Tuning a minibinder against acetyl-CoA synthetase

The starting design was a 69-residue minibinder that lay across its target, an acetyl-CoA synthetase from the Bacteroidota/Chlorobiota group, pairing its strands with the target's and resting its helix against a hydrophobic surface.

Target sequence, possibly one domain of the enzyme: MSAVKLNIKTKEELLAAADEIKKSFLVNGLEVEEFLIQQFVKIKHELLIGGFRDPSFGPIIMFGSGGKYVEVFGDTAIKSCYLTDEDIEKMIVETSIGKILRGVRGELPGNIPGLKRIIKSCATMMIENNNIIEFDLNPLIVGEDDKYYAVDVRIKID

Starting binder: MSIDDLPWDEAEFVVAEAPADAPRGRDPDGTITPLNRDPADQAELRRLLRQMLGDGPEAPAVATAVFRR

Backbone model:
């Protein structure tokens, strides 16, 4: 039983695919009324940007390698959300994924100004919204087109 | 997020059943995701996403929606 339909390019194709999924589940006695649709992205890198509030240090932001195994690999840098430009630069150079994005031997760098802007904007969000307990952009995708895609977002609010 | 917000002219998509445990409002621990259907929470999520990701030409695309059929 396939629950995922690919190559959806129009709303008409979306609705037809949803009907196919609904029929497939109904054959197994299950009713499906709600569907998730996401843009298809050819993934080049998976990044993590996240934040939380530390009782002693205040709002914290972190950047690093993303994906479901982030805790195993430990490729993250952590700073106060009160970032200088130098702090943001350090987060990038302190991580393996940040070094890769800056360009390793013979490779062109990725969109570093865009990454810095996203990190700063996320930190600013934590500073300006005291009711946010934590947030997680994992993965923040770098596509093979070198654009950023936020496909999974979680924000915990008090 | 509405399916009308998706970049239909520029991309292709994947579709699957929404997770059965996805809350229509905030989940019990206060977490908001794009799967949330409560209008006030959707408005707050859009505001926070705009702040977090920006809205300029280089802003990350948020291309996830939930819909009923």
């Amino acid at each position: 039983m396939s629950a995922v339909k690919l190559n959806i390019k129009t709303k008409e194709e979306l609705l037809a695919a949803a009907d196919e999924i609904k029929k497939s589940f109904l054959v197994n006695g299950l009713e499906v009324e709600e569907f998730l649709i996401q843009q298809f992205v050819k993934i080049k890198h998976e990044l993590l940007i996240g934040g939380f509030r530390d009782p002693s240090f205040g709002p914290i932001i972190m950047f690093g390698s993303g994906g479901k195994y982030v805790e195993v690999f430990g490729d993250t840098a952590i700073k106060s959300c009160y970032l200088t430009d130098e702090d943001i630069e350090k987060m990038i150079v302190e991580t393996s994924i940040g070094k890769i994005l800056r360009g390793v031997r013979g490779e062109l760098p990725g969109n570093i100004p865009g990454l810095k802007r996203i990190i700063k904007s996320c930190a600013t969000m934590m500073i300006e919204n005291n009711n946010i307990i934590e947030f997680d952009l994992n993965p923040l995708i770098v596509g093979e087109d070198d654009k950023y895609y936020a496909v999974d977002v979680r924000i915990k609010i008090d | 997020m509405s399916i009308d917000d998706l970049p239909w002219d520029e991309a292709e998509f994947v579709v699957a059943e929404a997770p059965a445990d996805a809350p229509r409002g905030r989940d019990p621990d206060g977490t908001i995701t794009p799967l949330n259907r409560d209008p006030a929470d959707q408005a707050e999520l859009r505001r926070l996403l705009r702040q977090m990701l920006g809205d300029g030409p280089e802003a990350p695309a948020v291309a996830t929606a939930v819909f009923r059929r």

The binder's first and fourth strands ran along the target's E34 to Q39 segment, its second followed the target's strand around I155, and its third met target Y148 to A150. The helix put binder L48 and M52 against target M125 and its neighbours. All structures and changes in binding described here were predicted, not measured. Each variant was built on the current lead, initially this design, and mutations always refer to the binder.

With E12D and E17D together, predicted binding was reduced. Both acidic side chains became shorter. Loop residue D12 formed a salt bridge with target K9 but lost side-chain contact with target F40, while D17, in the first strand, stayed against target F25 and V32. Elsewhere, binder A61 lost its backbone hydrogen bonds to target Y148 and A150, which may have outweighed the new charge pair.

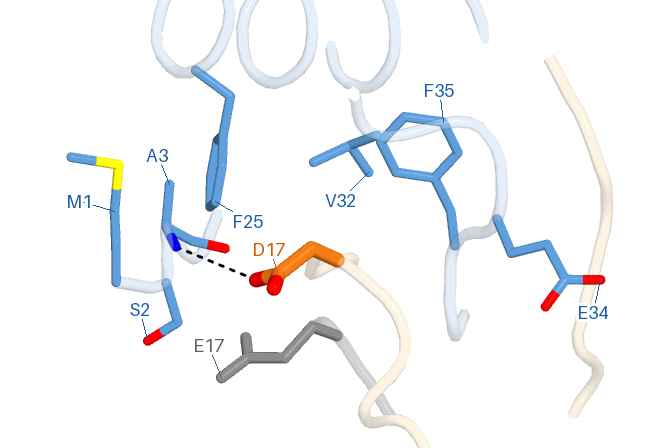
E17D near target A3, F25 and V32, with the old side chain gray, the new one orange and target residues blue. Each close-up shows one of several predicted models, with close polar atoms joined by dashes; the text follows the consensus of the predictions, so the two can differ.

Predicted affinity after V66F stood about level with that of the current lead. This fourth-strand valine had only grazed target E34, F35 and L36. Phenylalanine settled against E34, but a ring beside an acidic residue probably buried little useful surface.

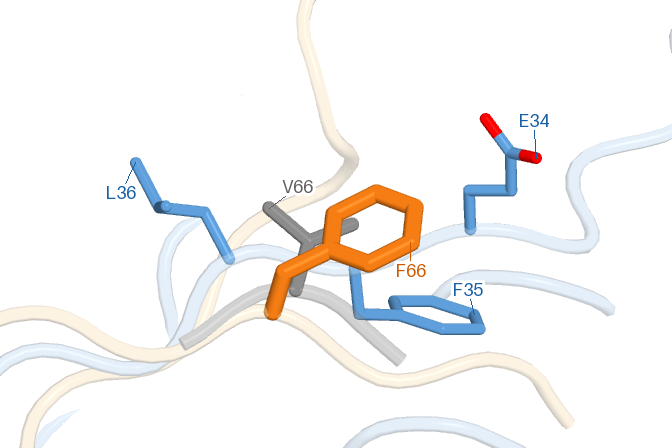
V66F beside target E34, F35 and L36.

The computed effect of F13K with V14W was detrimental. In the first strand, F13 had nestled among target I8, I37, Q38 and Q39, and V14 had touched target L6 and Q38. Neither replacement kept a lasting contact, their backbone hydrogen bonds disappeared, and the binder shifted. A charge in place of a packed ring, or extra bulk next door, could each have disturbed the strand.

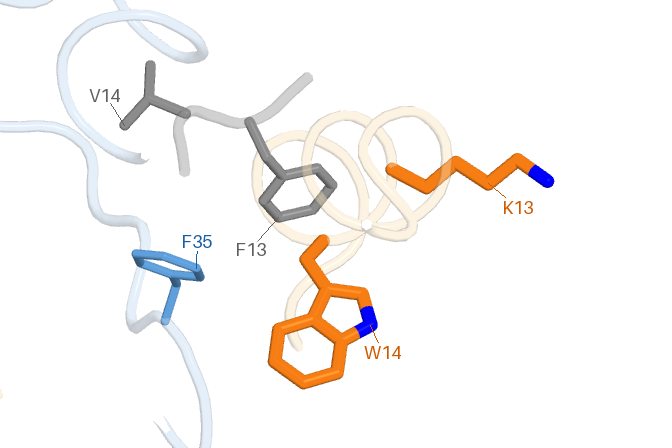
F13K and V14W with target F35, the old binder overlaid on the new pose.

What E17D with L48N did, in the model, was sharply reduce binding. No reliable bound arrangement emerged. E17 had lain against target F25 and V32, and L48 against target M125, I132 and I155. An earlier variant had stayed docked with E17D, so suspicion fell on the polar asparagine in a greasy patch, though it was never tried alone.

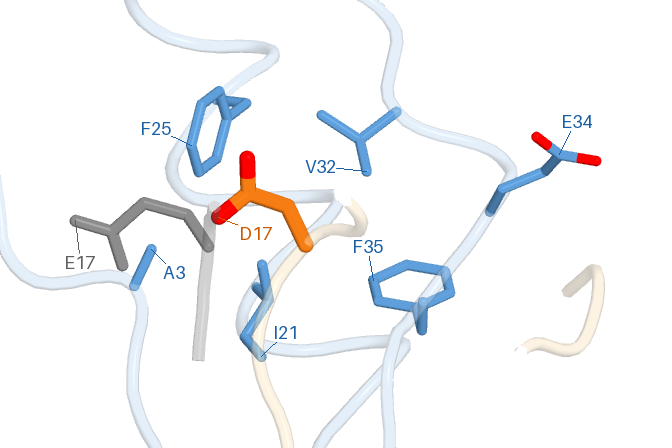
E17D near target F25, V32 and F35.

R47H with L48I was predicted to leave complex formation essentially unaffected. On the helix, histidine gave up the arginine's hydrogen bond to target N129. Isoleucine kept the leucine's partners and also reached target I157, suggesting that this patch could accept another hydrophobic shape.

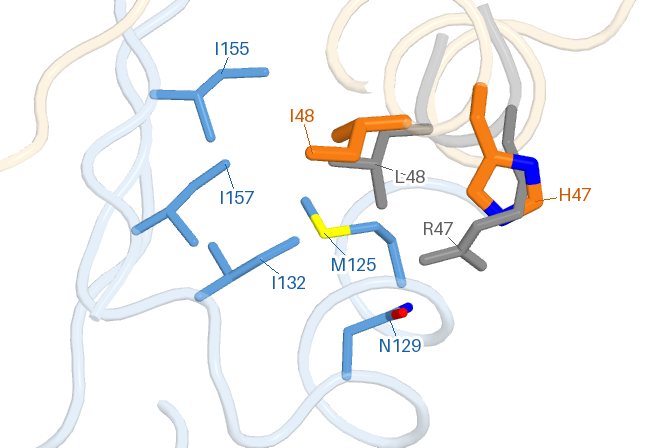
L48I and R47H near target M125, N129, I132, I155 and I157.

Modelled binding after I32L and L45R was about the same. In the second strand, L32 preserved the backbone bond to target I155 and the contact with target I157. On the helix, R45 exchanged packing against I155 for a hydrogen bond to the backbone of target V153. Nearby binder residues lost touch with target V153 and R154, so gains and losses may have cancelled.

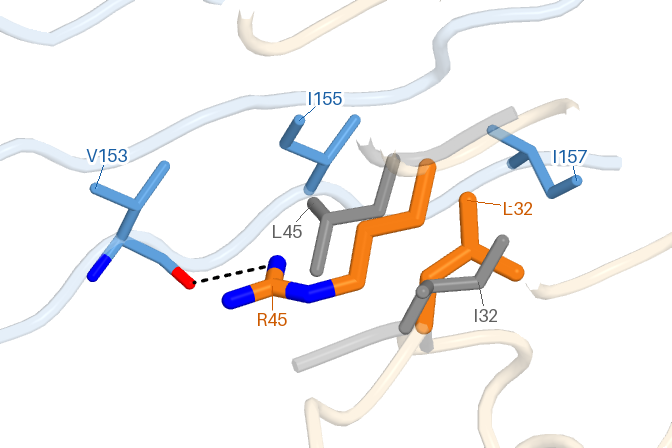
I32L and L45R beside target V153, I155 and I157.

Expected affinity after F13N and M52S fell far below that of the current lead. The model could not place this binder with any certainty. F13 had covered target I8 and I37, while M52 had reached from the helix to target C122, M125, F135 and L137. Smaller polar residues presumably left both surfaces poorly filled, although the damage could not be divided between them.

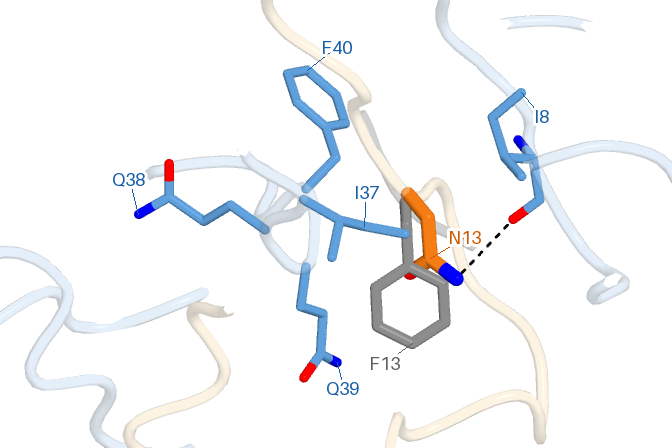
F13N among target I8, I37, Q38, Q39 and F40.

A65K had no appreciable effect on predicted affinity. Alanine and lysine both made the fourth strand's backbone hydrogen bond to target I37, and the longer side chain found no partner. This position seemed to contribute mainly through its backbone.

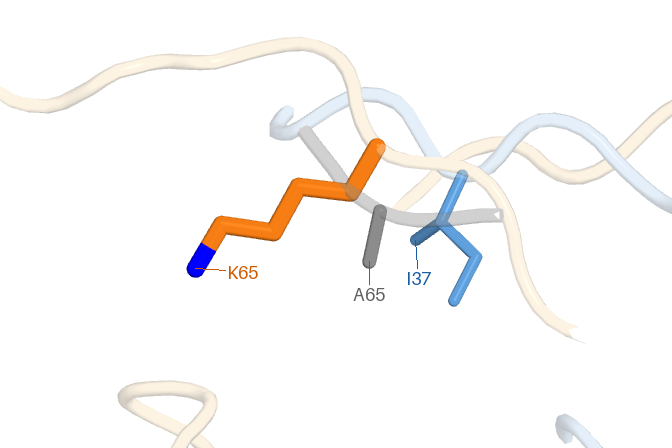
A65K next to target I37.

A63Y basically left computed binding as it was. This loop position kept its backbone bond to target Q39, and the ring now leaned on that residue too. Binder F13 and T64 lost hydrogen bonds to target N7 and V151, respectively, perhaps offsetting the added contact.

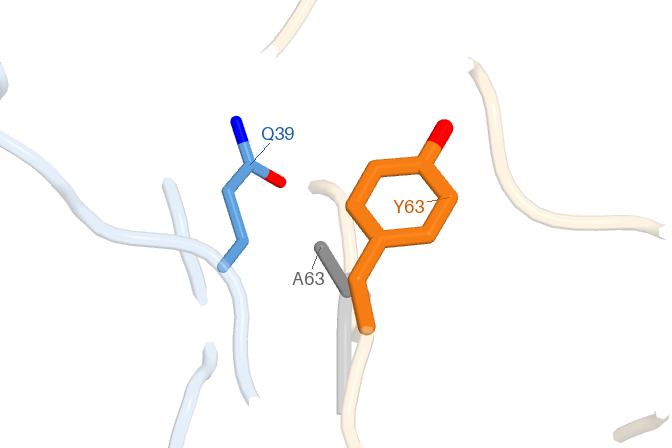
A63Y next to target Q39.

P34V was predicted to favor complex formation. Proline, in the loop after the second strand, had simply rested against target V153. Valine kept that contact and added a backbone hydrogen bond to it. Unlike proline, valine has a backbone NH to donate, which plausibly extended the strand pairing. This variant became the current lead.

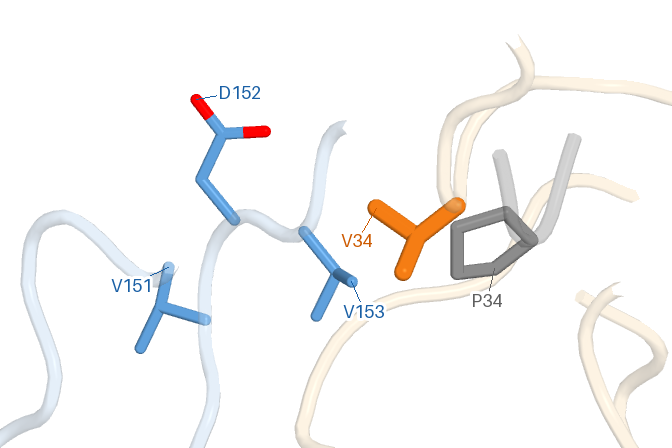
P34V beside target V151, D152 and V153.

Predicted binding after V14N was roughly unchanged. Asparagine lost the valine's side-chain contact with target Q38, but retained the backbone bond to it and still touched target L6. The first strand apparently did not need a hydrophobic residue here.

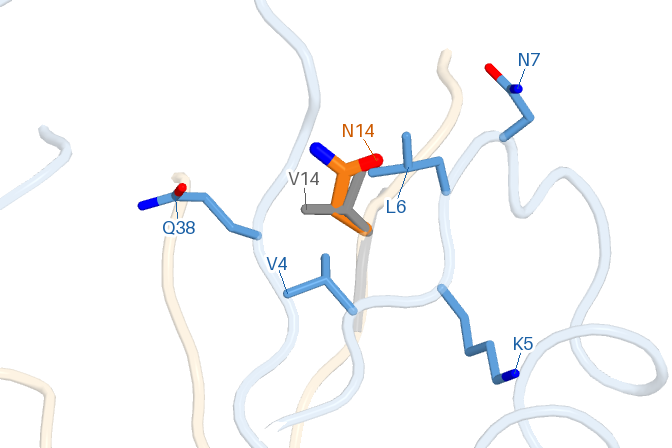
V14N near target V4, L6 and Q38.

Modelled affinity after R24L and R69S stood below that of the current lead. Loop residue 24 lost its salt bridge to target E34. At the binder's C-terminus, serine kept the backbone bonds and contact with target F35, but lost the salt bridge to target D19 and the packing against target L15 and A18. Removing positive charges that faced acidic residues was a likely cause, with neither mutation isolated.

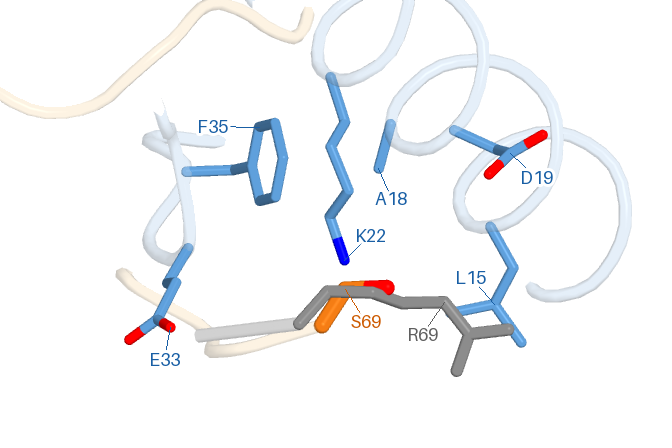
R69S near target L15, A18, D19 and F35.

The predicted effect of D29Y was strongly detrimental. The aspartate had sat against target K156, just before the binder's second strand, whereas tyrosine found no stable partner. Binder G30 and I32 also lost their backbone bonds to target I157 and I155. A small acidic residue may have suited both the loop and the nearby lysine, helping to keep the strand in place.

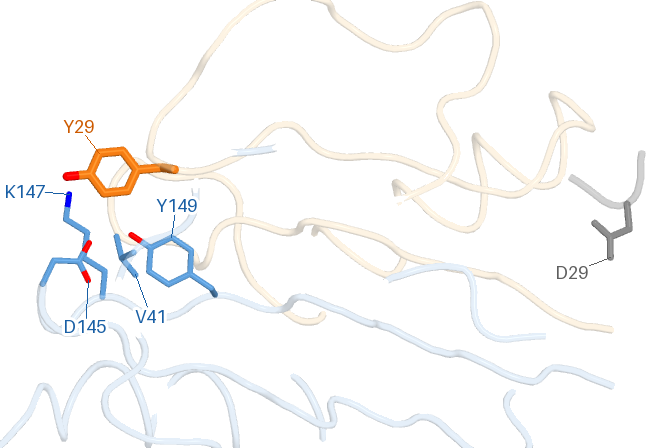
D29Y with target V41, D145, K147 and Y149, the old binder overlaid on the new pose.

What E12D with F67A did was reduce expected binding. D12 again formed a salt bridge with target K9. In the fourth strand, A67 kept the backbone bond to target F35 but lost the ring's packing against target L14, A18, F35 and I37. Emptying that hydrophobic site looked costly, but E12D had appeared in another weakened variant and might have shared the blame.

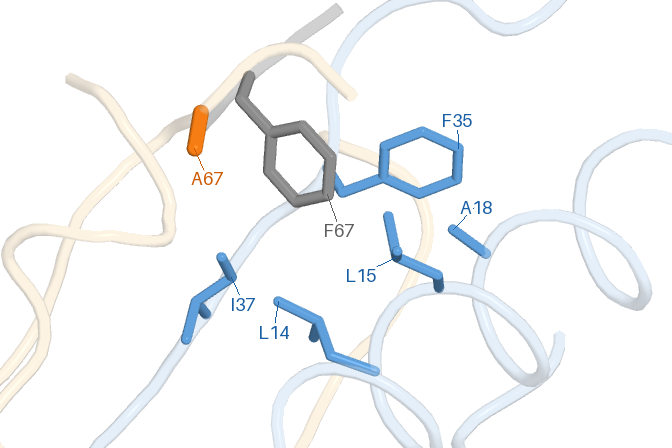
F67A facing target L14, A18, F35 and I37.

A11S with R69K likely left complex formation unaffected, according to the prediction. Loop residue S11 added a hydrogen bond to target Q39, with no evident payoff. K69 no longer reached target A18 but preserved the salt bridge to target D19 and contact with target L15 and F35. This fitted the idea that a long, positive side chain suited the terminus.

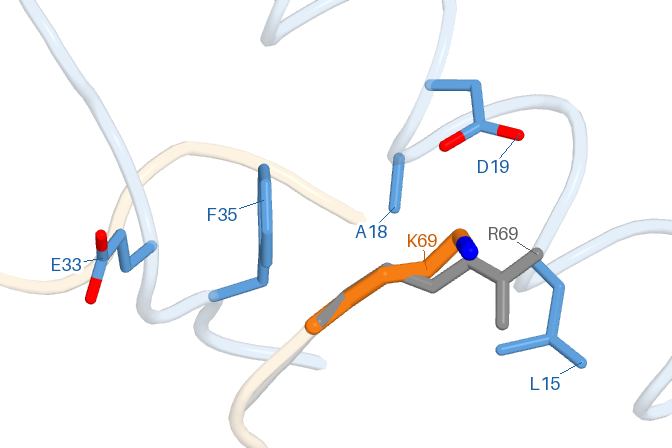
R69K near target L15, D19 and F35.

With P60R and A63P, predicted binding improved. In the third strand, P60 had rested on target I118 and Y148. Arginine instead made backbone bonds to target Y148 and A150, lay against target Y149 and hydrogen-bonded to target Q39. P63 kept its backbone bond to Q39 and packed against it, while giving up target A150 and V151. The pair seemed to realign this stretch of the binder, and both mutations joined the current lead.

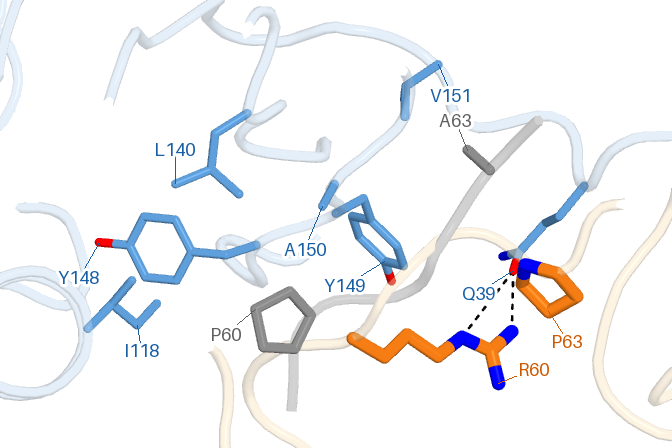
P60R and A63P near target Q39, I118, Y148, Y149 and A150.

Computed affinity after E17V and E58D was about level with that of the current lead. V17 still touched target F25 and V32 and added a backbone bond to target A3. Loop residue D58 preserved the glutamate's salt bridge with target R117 and its hydrogen bonds to target N111 and Y148. Both replacements largely did the same jobs as before.

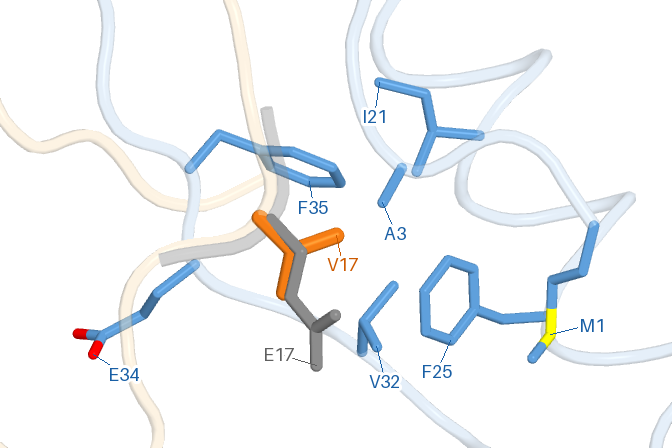
E17V near target A3, F25 and V32.

A16E had little if any effect on modelled affinity. Like alanine, glutamate touched target V4 and held the first strand's backbone bond to target L36. Its charge found no partner but was evidently accommodated.

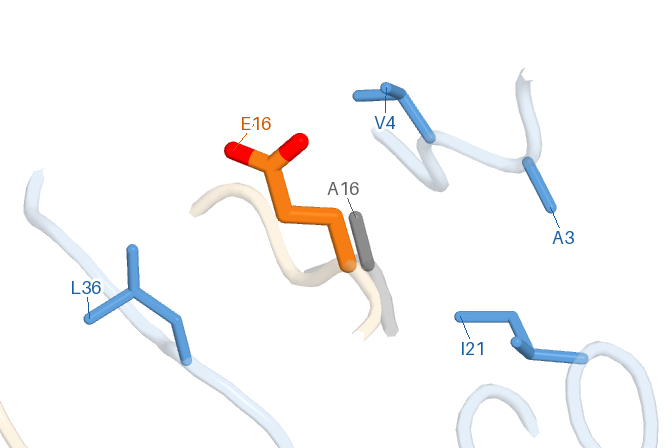
A16E near target V4 and L36.

What V14E with V34N did, in the prediction, was boost binding. E14 kept the backbone bond to target Q38 and contact with target L6, while trading target F40 for V4. In the current lead, V34 had by then shown only packing against target V153. N34 restored the backbone pairing there and added side-chain hydrogen bonds to the backbones of target V151 and V153. Asparagine's amide suits such an exposed strand edge, making it an appealing explanation, but neither mutation was tried alone. Both were kept.

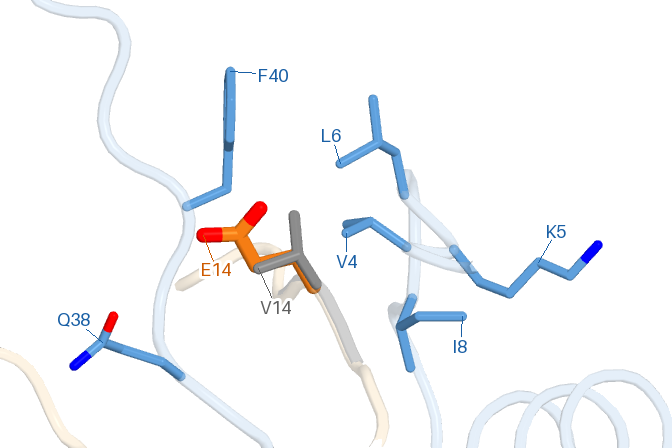
V14E near target V4, L6, Q38 and F40.

That variant was the best overall, with a confidently modelled interface and predicted binding far better than the start. It carried V14E, P34N (by way of valine), P60R and A63P.

Final binder: MSIDDLPWDEAEFEVAEAPADAPRGRDPDGTITNLNRDPADQAELRRLLRQMLGDGPEARAVPTAVFRR

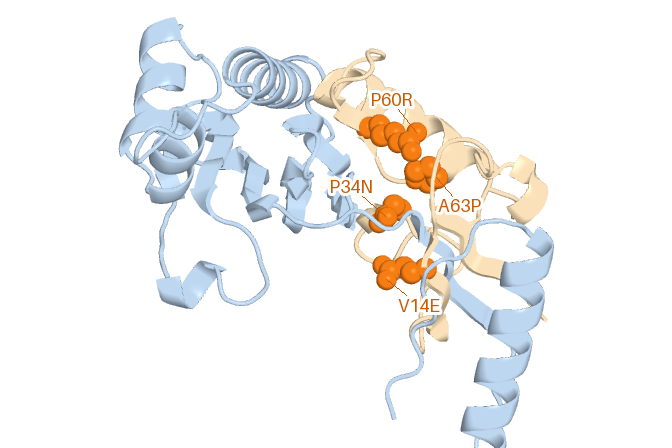
The final complex, with the target pale blue, the binder pale orange and side chains that differ from the start as orange spheres.

For this target, the predictions favor a binder that pairs its backbone with the exposed strands at target E34 to Q39, Y148 to A150 and V153 to I157. Valine at binder position 34 did better than proline, and asparagine there, alongside E14, did better still. Arginine at 60 with proline at 63 was also favored.

Around that pairing, the predictions favor large hydrophobic side chains: binder F13 against target I8 and I37, F67 against target L14 and F35, and M52 with leucine or isoleucine at 48 against the surface around target M125. They also support keeping D29 beside target K156 and arginine or lysine at 69 facing target D19. Binder positions 16, 65 and 66 tolerated the changes tried. The clearest thing to avoid was tyrosine at 29. Shrinking the hydrophobic anchors, making them polar or removing the positive charges at 24 and 69 also looked unfavorable, though that evidence came from paired mutations.